Nanobody mutations at a helical patch of a DUF488 protein

The surface covered by this nanobody consisted of two helical stretches and a short adjoining loop on a DUF488 domain-containing protein from Alphaproteobacteria. All structures and outcomes here were computational predictions, and none was measured.

Target sequence: MRIVTIGGYGFSEQTFLGALGKAGVDAFVDIRQRRGMRGPKYAFLNSSRLQSLLAATGIRYIHALDLAPTASVRDAQKDEDRAAGIAKRDRTLLSPAFVQKYRSEILATFRPEGLQRSLNGANAVAFFCVEGQPCACHRSLAAEYLLQVFGSEQPVEHLRP

Starting nanobody: DVQLVESGGGLVQPGGSLRLSCAASGRISTIRAVGWFRQAPGKEREFVVAILSIGVILDAVSLEGRFTISRDNAKNTVYLQINSLRPEDTAVYYCASSDTMSLRLLLRPGGYQYWGQGTLVTVSS

This is the structural model for those sequences.
Amino acid sequence: MRIVTIGGYGFSEQTFLGALGKAGVDAFVDIRQRRGMRGPKYAFLNSSRLQSLLAATGIRYIHALDLAPTASVRDAQKDEDRAAGIAKRDRTLLSPAFVQKYRSEILATFRPEGLQRSLNGANAVAFFCVEGQPCACHRSLAAEYLLQVFGSEQPVEHLRP
Amino acid sequence: DVQLVESGGGLVQPGGSLRLSCAASGRISTIRAVGWFRQAPGKEREFVVAILSIGVILDAVSLEGRFTISRDNAKNTVYLQINSLRPEDTAVYYCASSDTMSLRLLLRPGGYQYWGQGTLVTVSS
Repeated sequence: MRIVTIGGYGFSEQTFLGALGKAGVDAFVDIRQRRGMRGPKYAFLNSSRLQSLLAATGIRYIHALDLAPTASVRDAQKDEDRAAGIAKRDRTLLSPAFVQKYRSEILATFRPEGLQRSLNGANAVAFFCVEGQPCACHRSLAAEYLLQVFGSEQPVEHLRP
Repeated sequence: DVQLVESGGGLVQPGGSLRLSCAASGRISTIRAVGWFRQAPGKEREFVVAILSIGVILDAVSLEGRFTISRDNAKNTVYLQINSLRPEDTAVYYCASSDTMSLRLLLRPGGYQYWGQGTLVTVSS
């Protein structure tokens, strides 16, 4: 099973679905805590719209809330972003504090069996969060962890706009 | 039923360009995607590109962006623009229509229910 990541920012609805299709993705794992988007530009990433688009194009949708950062993990990043004057959309890299907390609090306690059952028969799975850069989002951390758990022989591919 | 008629094939020089047309008639309201496939001598039909009714374009990784699909809804016609033609692009090009938007099925011939007769593109070596 191939593992890819995909962000939200920088995509249109058409280029987002095109990238998933080109990569052969048939399962989509949403790892966001909150699944809403403000404004019309990224409305296709709102939970109900996104699920409808994926269903219409034959892609399974899974919300893996237990891979979303907790408030404690997010607060470590928020404090560093605030001190640097960086908006979430403009973030280019996760802080070391976030990475350490995400690994120790989320990944170390994650039980992959439920996700493995939900992904049964999938050929390629995409892990999604909205940030433009994979290194600015927990999707790269989750994807690399699950690459090892699933024993995939191919490296994680990061889909870009 | 849906009828598809390809046109625009022919003999071209390497580095040239060609535009293929696929005119659809019949029960066209059932069409969810139109795709282009090609078949070189002794080879299986190979996916080239598709356009979905929702505007999504699905292209083959190996073709390096040389193939551009477009649609004219007033004429119920889909076009394939082929640029920078190479001898290995020599094939019969088929237009096909599908009643599904499943991206995975649209990569394979089995995802398409109606096929045109094909149009031959020959690129001189």

Numbering runs sequentially along each chain and follows no antibody scheme. In the starting design, V56 and L58 of the binder's CDR2 rested on the target's L17 and G21, while D59 and framework residue V61 met the target's K22. From CDR3, M101 lay against the target's A56, L103 against G21 and T57, and R104 formed a salt bridge with D26. Each candidate added one mutation to the working design, meaning the best so far, and was compared with it.

The first candidate carried L103Y in CDR3. The leucine had packed against the target's G21 and T57, with a backbone-to-backbone hydrogen bond to T57. With tyrosine, the binder ended up binding worse in the prediction. The ring kept those contacts, reached the target's I59 and hydrogen-bonded to the backbone of L17, while the binder's D59 lost its salt bridge to K22. One new hydrogen bond may not have repaid the cost of taking a hydroxyl out of water.

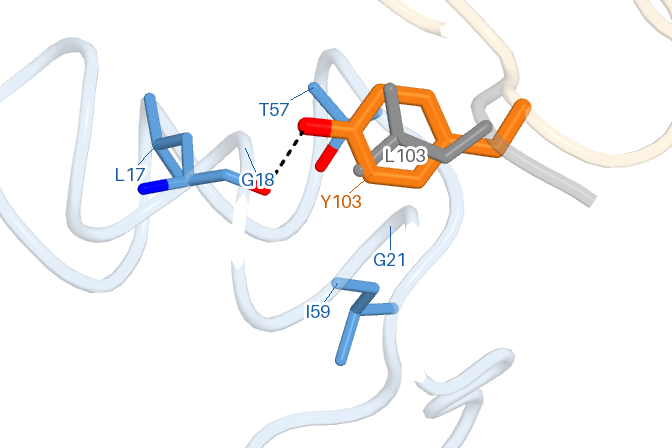
L103Y near the target's L17, G21, T57 and I59, with the old side chain gray, the new one orange and target residues blue. Throughout, dashed lines are the polar contacts of just the one model drawn; the text follows the consensus of the predictions, so the two can differ.

Next came L58Q in CDR2, where leucine lay on the target's G21. The working design was predicted to remain by far the better binder. The model could not place the variant reliably. Glycine has no side chain and leaves a flat spot on a helix, which a nonpolar leucine probably covered better than an amide could.

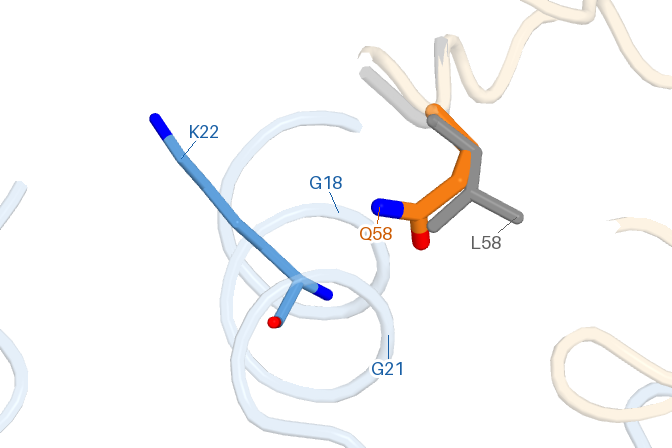
L58Q beside the target's G18, G21 and K22.

V56L enlarged the CDR2 valine that rested on the target's L17. Predicted recognition of the target deteriorated sharply, and no dependable binding arrangement emerged. Both residues are hydrophobic, so shape was the likely issue: leucine is longer and branches farther from the backbone.

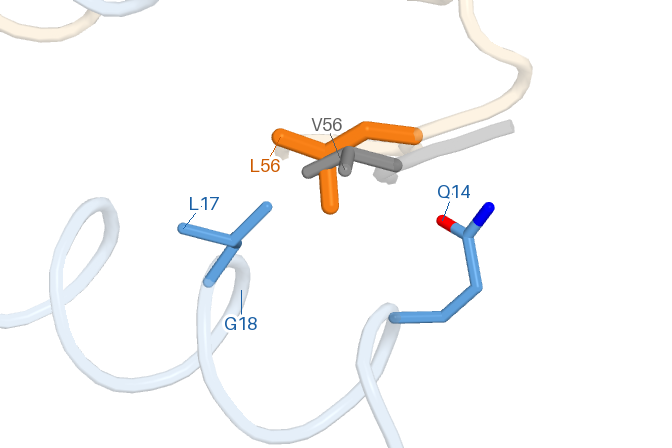
V56L with the target's Q14, L17 and G18.

L103F returned to the CDR3 leucine lying over the target's G21 and T57. This variant was expected to bind more avidly than the working design. Phenylalanine kept the packing and the backbone hydrogen bond, and extended onto the target's L17 and I59, apparently bridging the two sides of the patch. The D59 salt bridge vanished here too, so its loss alone could not explain the tyrosine result, which pointed instead to the hydroxyl. L103F was carried forward into the working design.

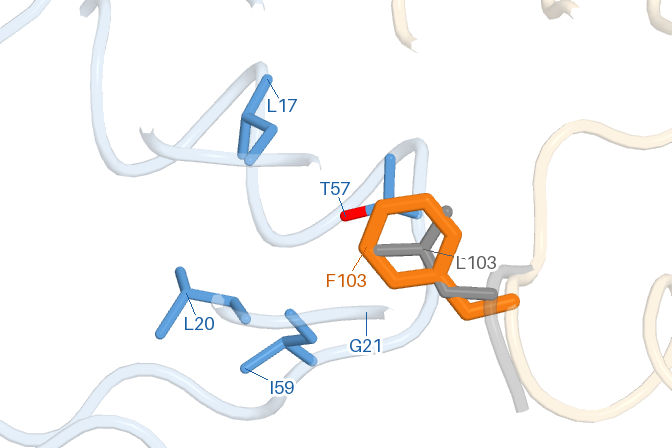
L103F among the target's L17, L20, G21, T57 and I59.

I54V shortened a CDR2 isoleucine that only grazed the target's Q14, L17 and L53. The binder came out with much worse predicted binding. Valine showed a backbone hydrogen bond to Q14. The contacts did not explain so large a loss, although the missing carbon may have helped fill the interface or support the loop.

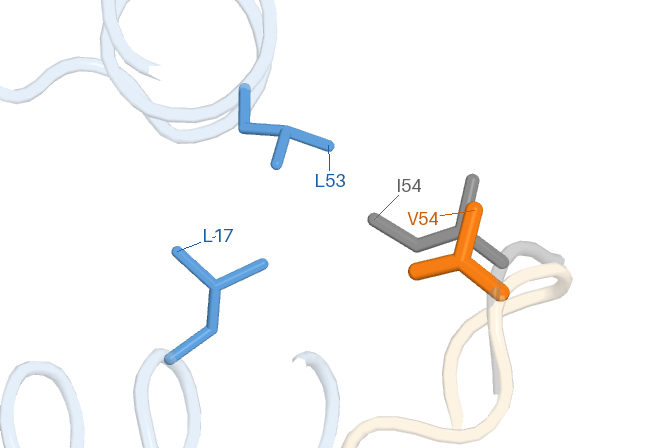
I54V near the target's L17 and L53.

L58E put a negative charge in place of the CDR2 leucine covering the target's G21. The working design stayed far ahead in predicted binding, and the variant found no convincing position on the target. The nearby K22 of the target evidently offered no rescue. Together with glutamine, glutamate suggested that this spot needed a nonpolar cover.

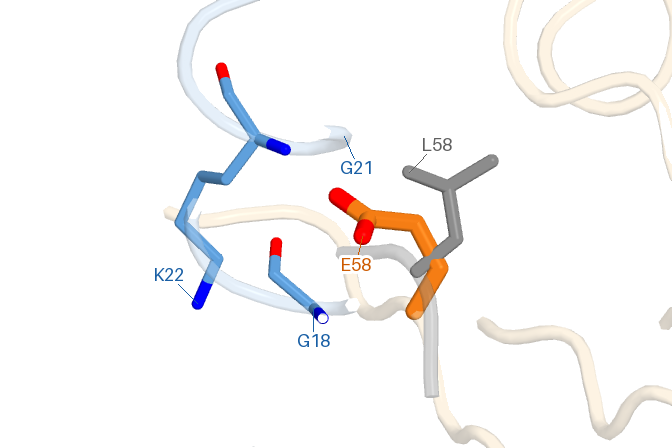
L58E beside the target's G18, G21 and K22.

F103S replaced the CDR3 ring that spanned the target's L17, G21, T57 and I59. Modelled recognition fell steeply, leaving no trustworthy complex to inspect. A small, polar serine presumably left most of that surface uncovered.

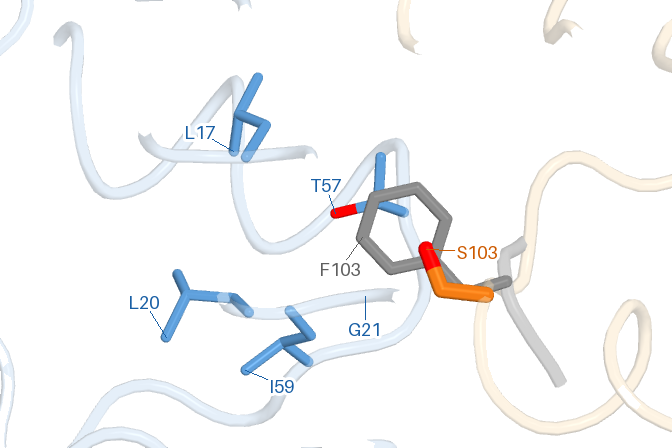
F103S with the target's L17, L20, G21, T57 and I59.

L52V altered a CDR2 leucine that just brushed the target's T57. The variant was predicted to bind less avidly than the working design. Valine made no consistent contact with the target, perhaps because it was too short to reach.

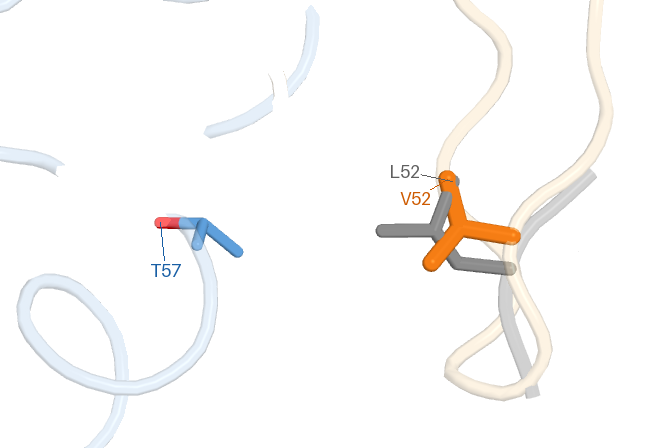
L52V near the target's T57.

I54L rearranged the branching of the CDR2 side chain that lightly touched the target's Q14, L17 and L53. Computed binding was worse, though the drop was smaller than with valine. Leucine also showed the backbone hydrogen bond to Q14. Since it has the same volume as isoleucine, both size and shape seemed to matter here.

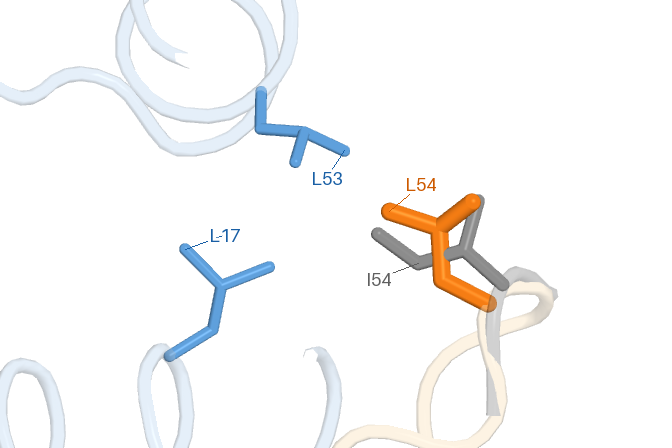
I54L near the target's L17 and L53.

L52M put a longer, flexible chain at the CDR2 position that skimmed the target's T57. The working design remained the better predicted binder. Methionine touched T57 just as lightly, and the binder's D59 regained its salt bridge with K22. The contacts gave no clear reason for the loss. With a shorter and a longer replacement both behind, leucine may have been helping to shape the binder's own surface.

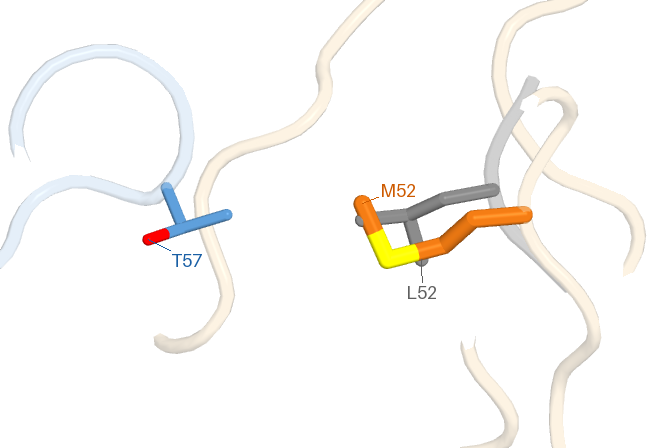
L52M near the target's T57.

F103A reduced the CDR3 ring over the target's L17, G21, T57 and I59 to a methyl group. Recognition was predicted to deteriorate severely, and the binder's placement became uncertain. Alanine is nonpolar, so the serine result probably reflected lost bulk more than added polarity.

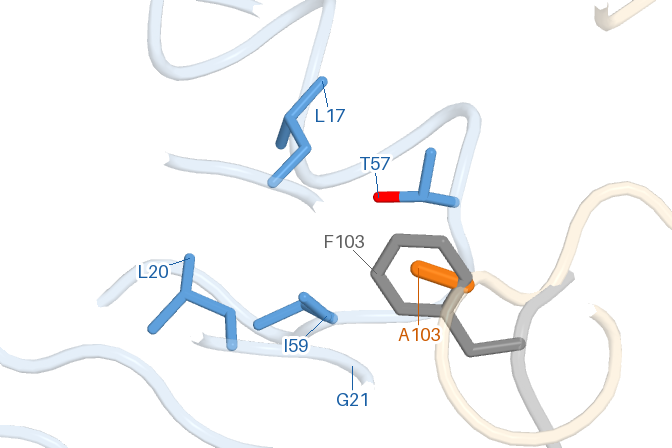
F103A with the target's L17, L20, G21, T57 and I59.

I57S changed a CDR2 isoleucine in glancing contact with the target's G18. The variant was expected to bind less well than the working design. Serine kept a similarly faint contact, so the interface did not account for the difference. Isoleucine may have steadied the loop between the binder's V56 and L58.

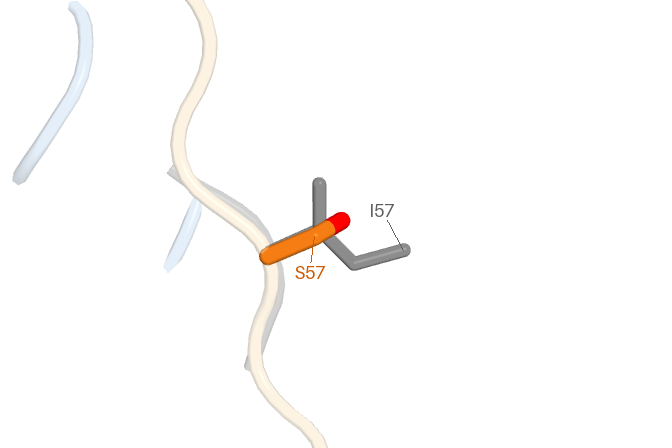
I57S, with no target residue close enough to be drawn.

V56P put proline in place of the CDR2 valine on the target's L17. The binder ended up far worse in predicted binding, even though proline packed against both Q14 and L17. Proline restricts the backbone and lacks an amide hydrogen, which may have strained the loop. Touching more of the target did not guarantee a better fit.

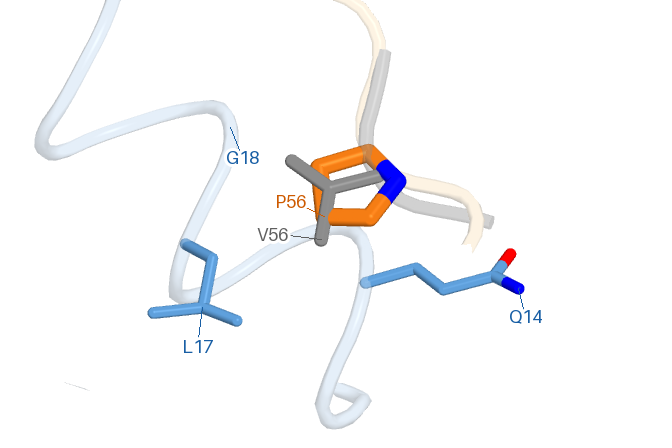
V56P with the target's Q14, L17 and G18.

F103T exchanged the CDR3 ring spanning the target's L17, G21, T57 and I59 for a small branched side chain. The working design kept its lead in predicted binding, by less than it had over serine or alanine. Threonine held on to G21, T57 and the backbone hydrogen bond but lost L17 and I59. Elsewhere, the binder's D59 paired with K22, and its R104 packed against D26 and formed a salt bridge with it. Threonine's branch apparently preserved a foothold, but the charge pairs did not make up for the ring.

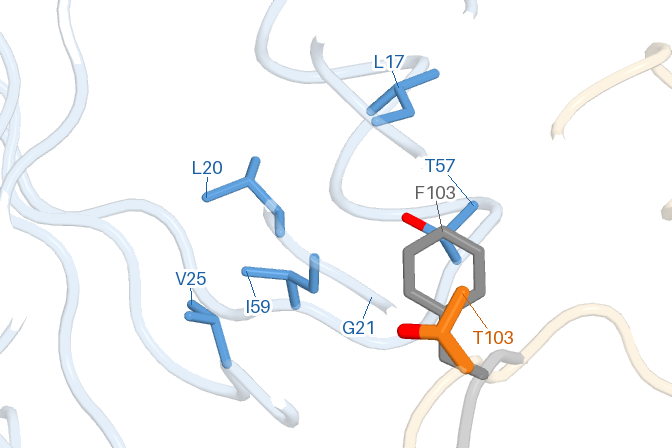
F103T with the target's L17, L20, G21, V25, T57 and I59.

V56L was then tried with F103 present, again replacing the CDR2 valine on the target's L17. Predicted recognition dropped sharply once more, with no reliable docking arrangement. The ring at 103 apparently did nothing to make leucine fit at 56.

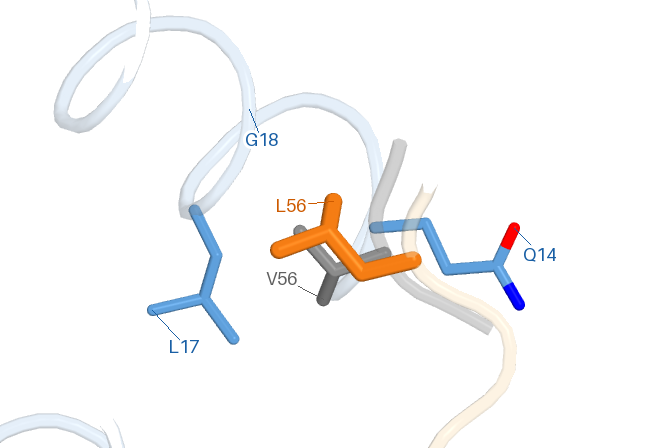
V56L beside the target's Q14, L17 and G18.

S102V changed a CDR3 serine that made only faint contact with the target's A56, T57 and G58. The variant was predicted to bind more avidly than the working design. Valine packed against T57 and G58, where the helix gave way to the loop. Its methyl groups probably turned a loose approach into a snug nonpolar contact, and the mutation was kept.

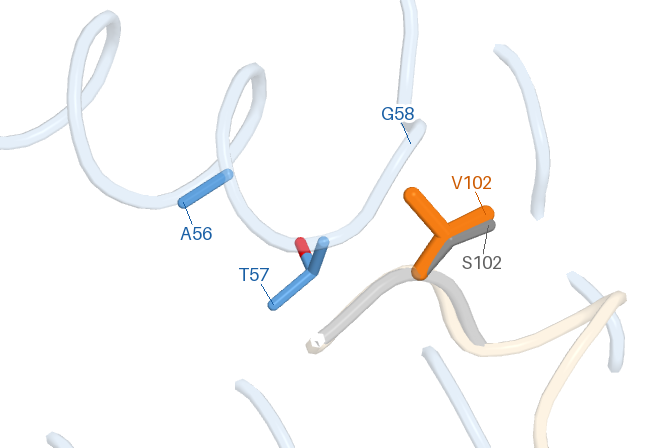
S102V beside the target's A56, T57 and G58.

The best design overall combined L103F and S102V. It was predicted to bind far better than the starting nanobody, and its interface was modelled with confidence.

Final nanobody: DVQLVESGGGLVQPGGSLRLSCAASGRISTIRAVGWFRQAPGKEREFVVAILSIGVILDAVSLEGRFTISRDNAKNTVYLQINSLRPEDTAVYYCASSDTMVFRLLLRPGGYQYWGQGTLVTVSS

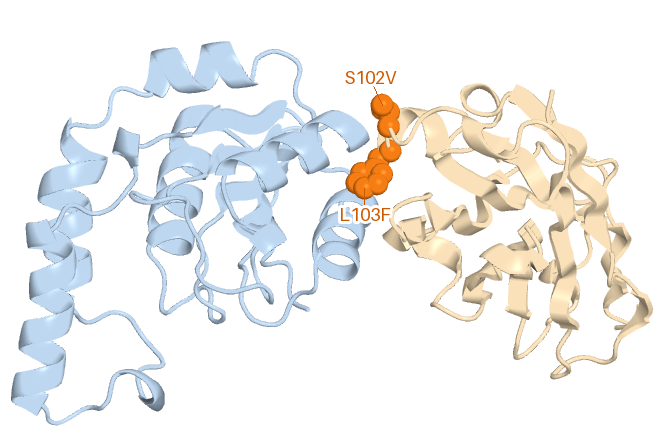
The whole final complex, with the target pale blue, the binder pale orange and the side chains that differ from the start shown as orange spheres.

For this target, the predictions favored closely fitted nonpolar side chains. In CDR3, they preferred phenylalanine at 103, spanning the target's L17, G21, T57 and I59 while its backbone bonded to T57, and valine at 102 against T57 and G58. In CDR2, they preferred a compact valine at 56 on the target's L17 and leucine at 58 over G21. The binder's L52, I54 and I57 were also best left alone despite their light side-chain contacts, and I54 made a backbone hydrogen bond to Q14 in the final model. M101 on the target's A56 and V61 on K22 completed the interface but were never varied.

The predictions disfavored small residues or tyrosine at 103, polar or charged residues at 58, and leucine or proline at 56. Neither starting salt bridge featured in the final interface, and candidates that regained one or both still fell behind, so the predictions favored covering the patch over preserving the charge pairs at its edge.